Q: The target is an ImmA/IrrE family metallo-endopeptidase from Paenibacillus: MQEVDELVKDLVKNHGTNDPFMIADQKNIQIIYEPLGTVFGYFHTYKRIPFIHLNNLLDDYLLRYVCAHELGHAIKHRHVNTPFLKRSTLFSVDKIEREAHEFAVHLLTNGFSPEIGESLSSFLCRHGVPKEMSRYY

The starting design is an 81-residue minibinder: QNIDADEFVDDPDPLVRRVARAMRRLSQLEARDAANGGEVSPEAIRAFVQLSIAYMQAFDDPNLPPKLKAFVRKELGLPPQ

Where do they meet?

A: The binder's second helix lies across target strands bearing Ile32, Tyr42, His44, Tyr46, Ile49 and Phe51, and reaches loops bearing Leu36, Val39 and Phe84. Its first helix meets target Tyr46, and its tail lies by target Asn81. The structures, and every verdict on whether binding improves, worsens or holds, come from computation rather than measurement.

Q: Call the best design so far the template. What do methionine 56 to leucine and leucine 76 to phenylalanine do to it?

A: Predicted affinity falls sharply. Binder Met56 rests among target Leu36, Val39, Tyr42 and Phe84, while binder Leu76 touches target His44 and hydrogen-bonds to it through the backbone. The variant cannot be placed reliably, and neither mutation can be blamed alone.

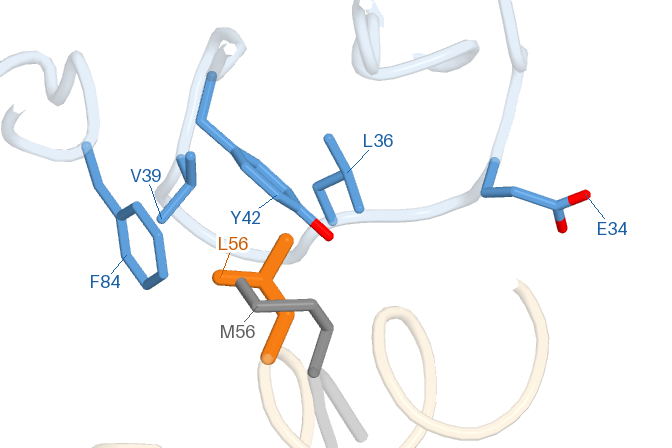
Methionine 56 to leucine near target Leu36, Val39, Tyr42 and Phe84, with the old side chain gray, the new orange and target residues blue. In every panel, a dashed line is a polar contact in that particular model; the description keeps to bonds found in a majority of the models.

Q: What about serine 52 to valine with methionine 56 to aspartate?

A: The pair is predicted to weaken binding greatly, and no dependable complex emerges. Burying a charge in methionine's hydrophobic surroundings is a plausible cause.

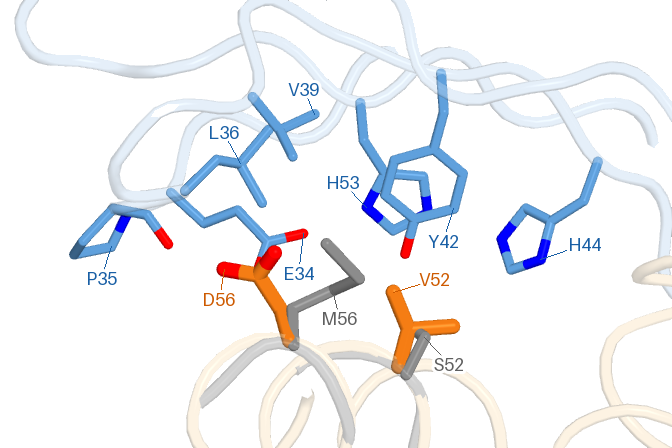
Serine 52 to valine and methionine 56 to aspartate, overlaid on the template's pose near target Leu36, Tyr42 and His44.

Q: And serine 52 to valine alone?

A: Predicted affinity rises, and this becomes the template. Serine, on the second helix, only grazes target Tyr42, His44 and His53, whereas valine packs against their rings, probably filling a gap. Binder Tyr55 and Phe59 gain contacts too, although others go, including the Leu76 hydrogen bond. This implicates aspartate in the previous loss.

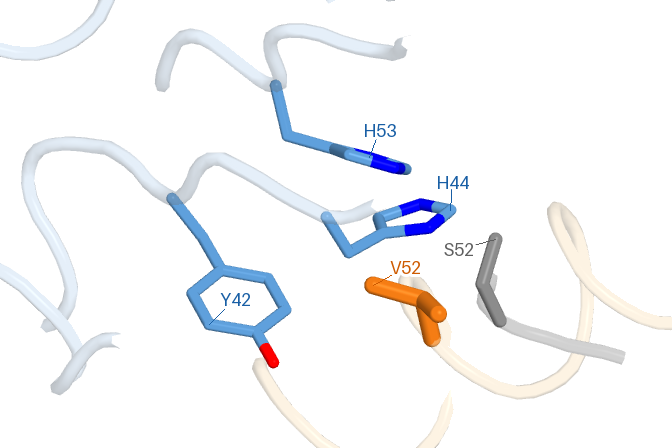
Serine 52 to valine beside target Tyr42, His44 and His53.

Q: How does leucine 26 to phenylalanine fare?

A: Predicted affinity drops steeply. This first-helix leucine now only brushes target Tyr46. A ring may crowd the area, but no trustworthy arrangement is available to show it.

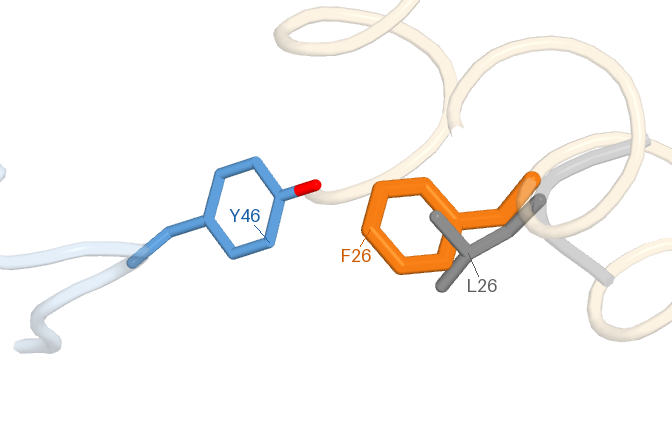
Leucine 26 to phenylalanine near target Tyr46.

Q: Alanine 44 to isoleucine?

A: It is predicted to weaken binding severely, leaving the binder's placement uncertain. The alanine, on the second helix, hardly reaches target Tyr46, but light contact need not mean room for a branched side chain.

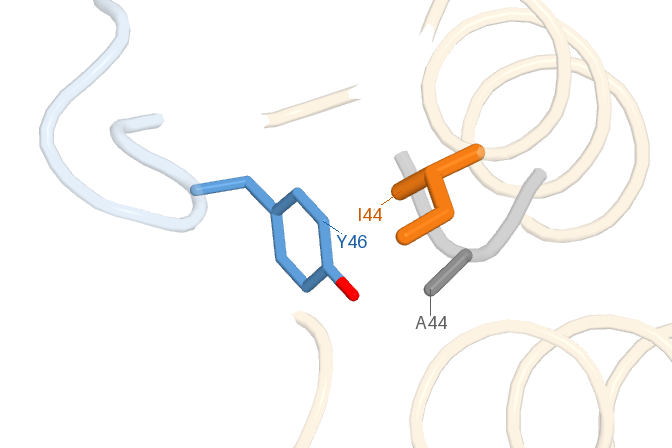
Alanine 44 to isoleucine near target Tyr46.

Q: What of isoleucine 53 to valine with methionine 56 to leucine?

A: Together they are predicted to strengthen binding, and both join the template. Binder Val53 keeps target Glu34 but releases Leu36. Binder Leu56 holds target Leu36, Val39, Tyr42 and Phe84 while losing His53. These contacts do not explain the gain, and neither mutation earns sole credit. Leucine's acceptability here casts suspicion on binder Phe76 in the first variant.

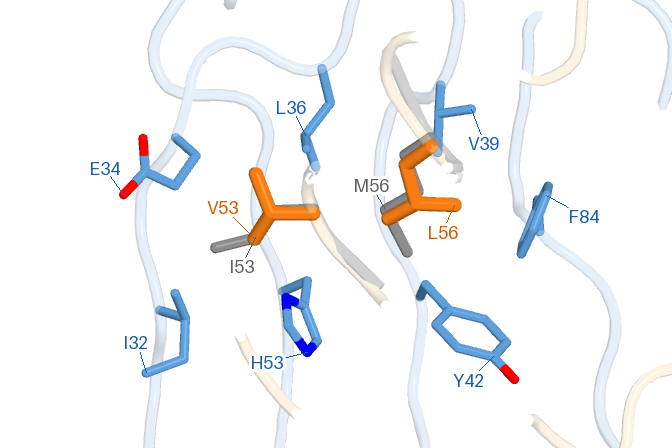
Isoleucine 53 to valine and methionine 56 to leucine near target Glu34, Leu36, Tyr42 and Phe84.

Q: Isoleucine 45 to aspartate?

A: Predicted affinity falls a long way, with no credible bound structure. The isoleucine, early in the second helix, nestles against target Tyr46, Ile49 and Phe51, a patch unlikely to repay a carboxylate for shedding its water.

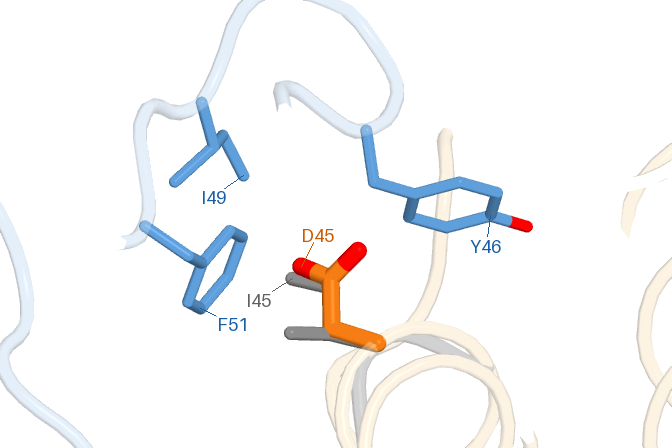
Isoleucine 45 to aspartate, overlaid on the template's pose by target Tyr46, Ile49 and Phe51.

Q: And valine 49 to aspartate, one turn along?

A: This too is predicted to weaken binding greatly. Valine covers target Ile32 and Phe51. The variant has no settled position, presumably because charge suits that greasy surface poorly.

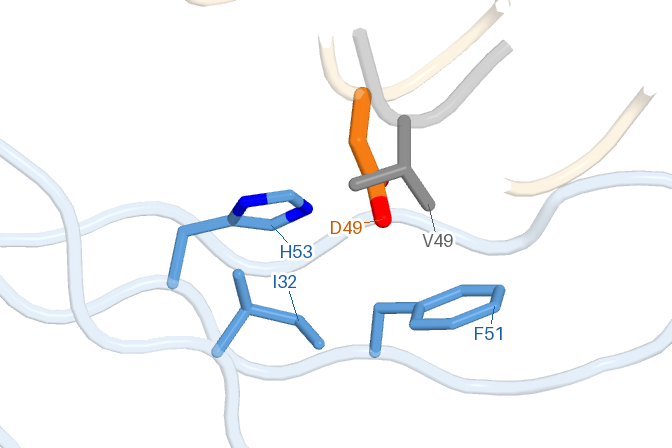
Valine 49 to aspartate near target Ile32, Phe51 and His53.

Q: What happens with glutamine 57 to histidine plus leucine 76 to glutamate?

A: Predicted affinity plunges. Binder Gln57 hydrogen-bonds to the backbone of target Pro35, and binder Leu76, on the third helix, skims target Tyr42. Losing that bond or adding charge could each matter; the modelled complex is too uncertain to say.

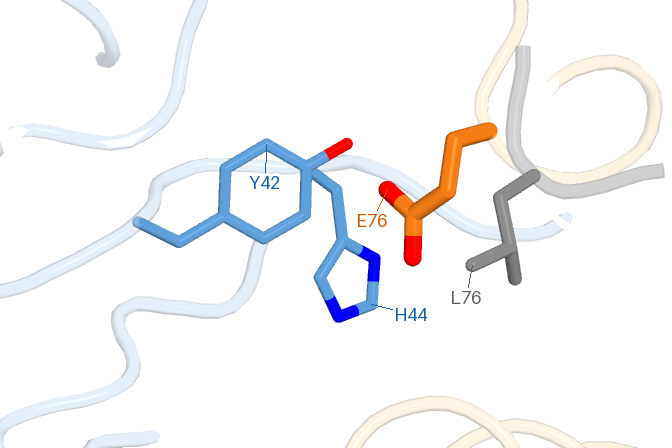
Leucine 76 to glutamate, overlaid on the template's pose near target Tyr42 and His44.

Q: Glycine 77 to alanine?

A: Predicted affinity is essentially unchanged, so the template keeps glycine. Either residue in this tail loop hydrogen-bonds to target Asn81 through its backbone, which requires no side chain.

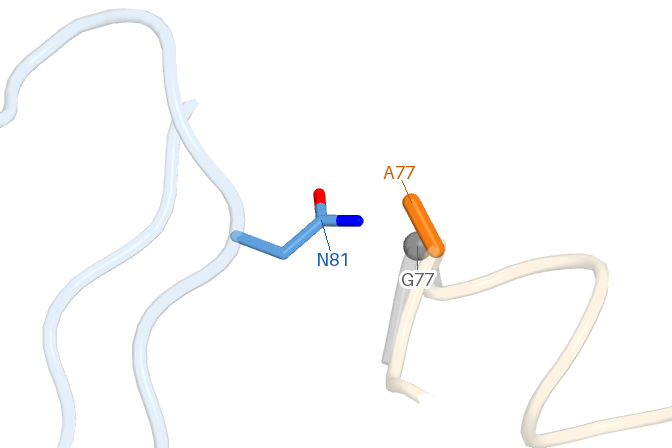
Glycine 77 to alanine beside target Asn81.

Q: And next door, leucine 78 to arginine?

A: A large fall in predicted affinity follows. Leucine lies against target Tyr42 and Phe84. Arginine stays against Tyr42 and hydrogen-bonds to it and to the backbone of target Phe43 and Thr82, but loses Phe84. The new bonds apparently cannot offset lost hydrophobic packing and the cost of confining a charge.

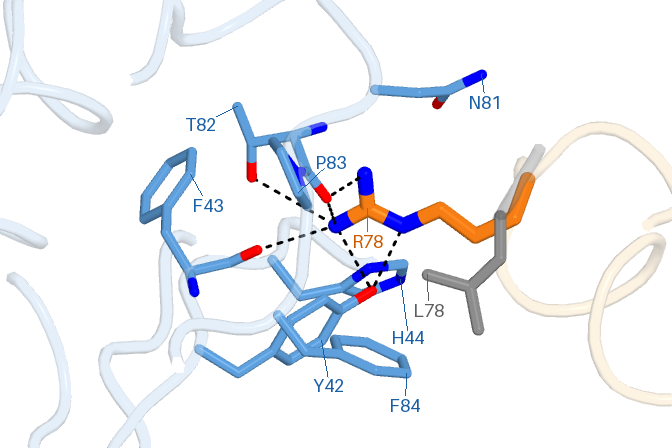
Leucine 78 to arginine among target Tyr42, Phe43, Thr82 and Phe84.

Q: What does glutamate 30 to aspartate do?

A: It is predicted to weaken binding. From the first helix, glutamate leans on target Tyr46 and hydrogen-bonds to it. Aspartate has the same charge but scarcely makes contact, probably because it is one carbon shorter.

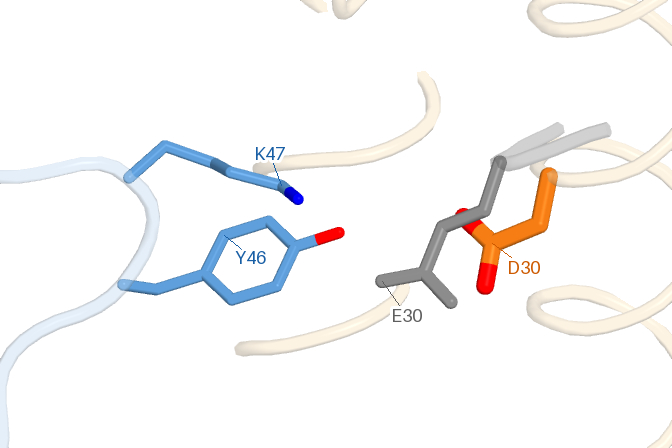
Glutamate 30 to aspartate near target Tyr46 and Lys47.

Q: Leucine 56 to glutamine?

A: Predicted affinity falls heavily, and the binder finds no convincing seat. Glutamine is roughly leucine's size, so its polar amide is the likely mismatch with target Leu36, Val39, Tyr42 and Phe84.

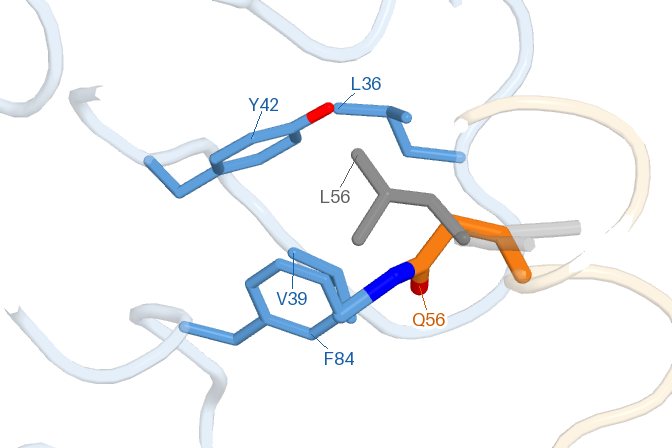
Leucine 56 to glutamine among target Leu36, Val39, Tyr42 and Phe84.

Q: How about phenylalanine 48 to isoleucine?

A: Binding is predicted to weaken greatly. The ring, on the second helix, lies on target His44 and Tyr46. Isoleucine meets target Tyr46, Lys47, Ile49 and Phe51, but the binder sits differently, so new neighbours need not mean a better fit.

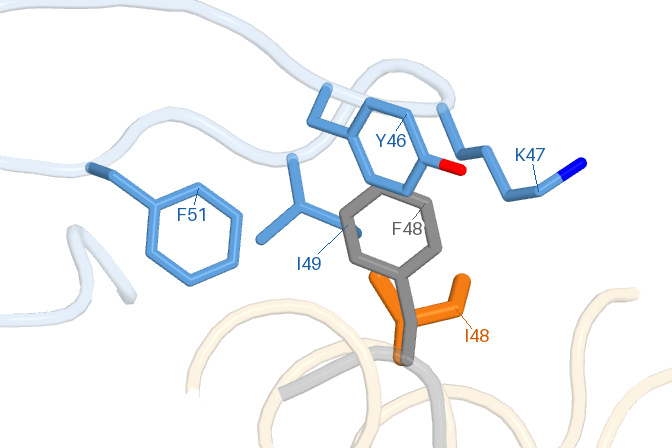
Phenylalanine 48 to isoleucine near target Tyr46, Lys47, Ile49 and Phe51, with the template overlaid on the new pose.

Q: Isoleucine 45 to alanine together with phenylalanine 48 to threonine?

A: Again predicted affinity falls sharply. The binder shifts, its Thr48 meeting the same residues as isoleucine did, while its Ala45 only glances off target Ile49. Both mutations remove hydrophobic bulk, and either could contribute.

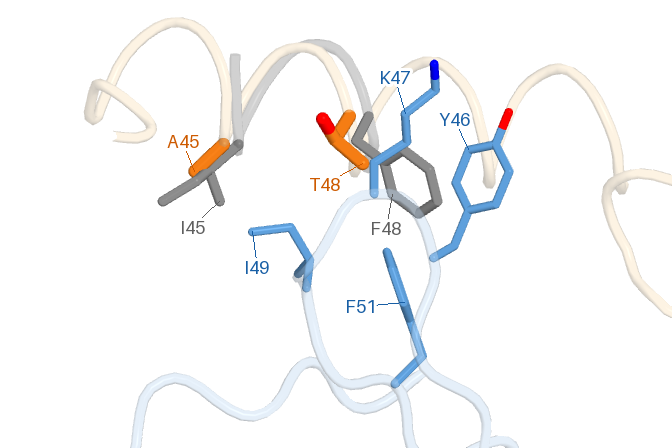
Isoleucine 45 to alanine and phenylalanine 48 to threonine near target Tyr46, Ile49 and Phe51, with the template overlaid on the new pose.

Q: Valine 49 to methionine?

A: The variant is predicted to bind far more weakly, with no clear docking arrangement. Methionine is hydrophobic but longer, so the space against target Ile32 and Phe51 seems to select for shape as well as chemistry.

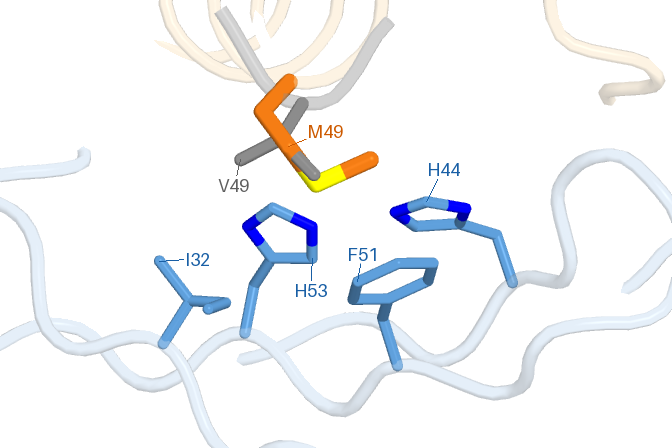
Valine 49 to methionine near target Ile32, His44, Phe51 and His53.

Q: Phenylalanine 48 to valine?

A: Predicted affinity drops far below the template's. Valine keeps target Tyr46 but loses His44. Binder Ile45 also leaves target Tyr46, and binder Val52 and Leu56 leave target Tyr42. Every replacement at 48 loses target His44, suggesting that the ring's reach helps seat the helix.

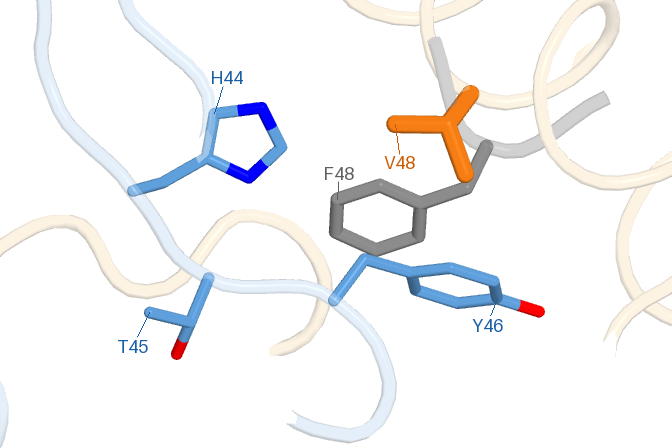
Phenylalanine 48 to valine beside target His44, Thr45 and Tyr46.

Q: What about leucine 56 to phenylalanine?

A: It is predicted to weaken binding severely. No reliable complex shows why, but the hollow between target Leu36, Val39, Tyr42 and Phe84 may accept leucine or methionine yet be too tight for a rigid ring.

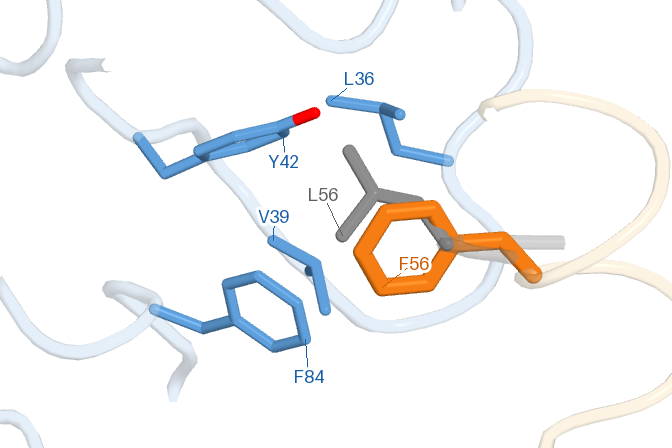
Leucine 56 to phenylalanine among target Leu36, Val39, Tyr42 and Phe84.

Q: And phenylalanine 59 to isoleucine?

A: Predicted affinity rises, making this the template. At the end of the second helix, isoleucine keeps target Phe84 and gives up Val39, while binder Asp60 gains a salt bridge to target Lys86. The smaller side chain may let those charges approach.

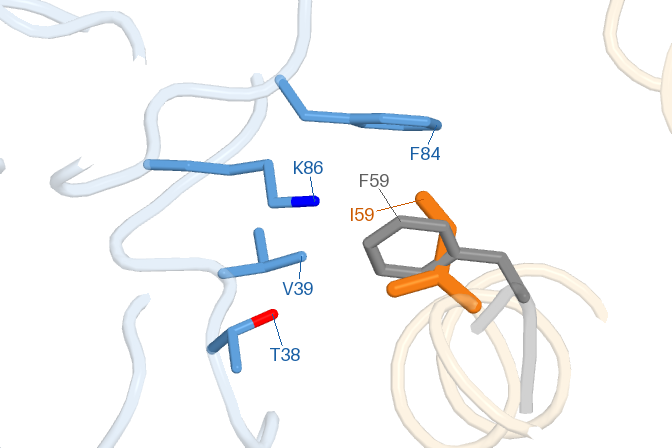
Phenylalanine 59 to isoleucine near target Thr38, Val39, Phe84 and Lys86.

Q: Which design is best overall?

A: The one carrying Val52, Val53, Leu56 and Ile59, with a confidently modelled interface and predicted affinity far above the start: QNIDADEFVDDPDPLVRRVARAMRRLSQLEARDAANGGEVSPEAIRAFVQLVVAYLQAIDDPNLPPKLKAFVRKELGLPPQ

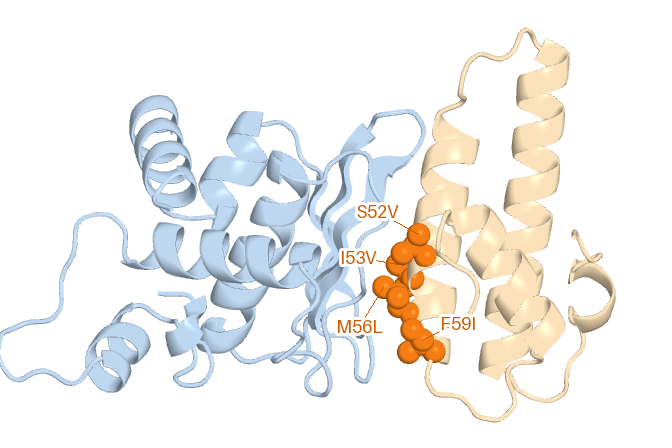
The final complex, with the target pale blue, the binder pale orange and side chains that differ from the start as orange spheres.

Q: What does this target want from a binder?

A: The predictions favor a closely fitted hydrophobic face on the second helix. Over the target's strands, that means binder Ile45, an aromatic ring at 48, and compact valines at 49 and 52. Toward its loops, they favor leucine at binder position 56, paired with Val53, and binder Ile59 and Leu78 against target Phe84.

Around that core, polar groups need suitable reach: binder Glu30 to target Tyr46, binder Gln57 to the backbone of target Pro35, and binder Asp60 to target Thr38 and Lys86. In the binder, the predictions argue against charge at 45, 49, 56 or 78, a polar amide at 56, extra bulk at 26, 44, 49 or 56, and shorter side chains at 30 or 48.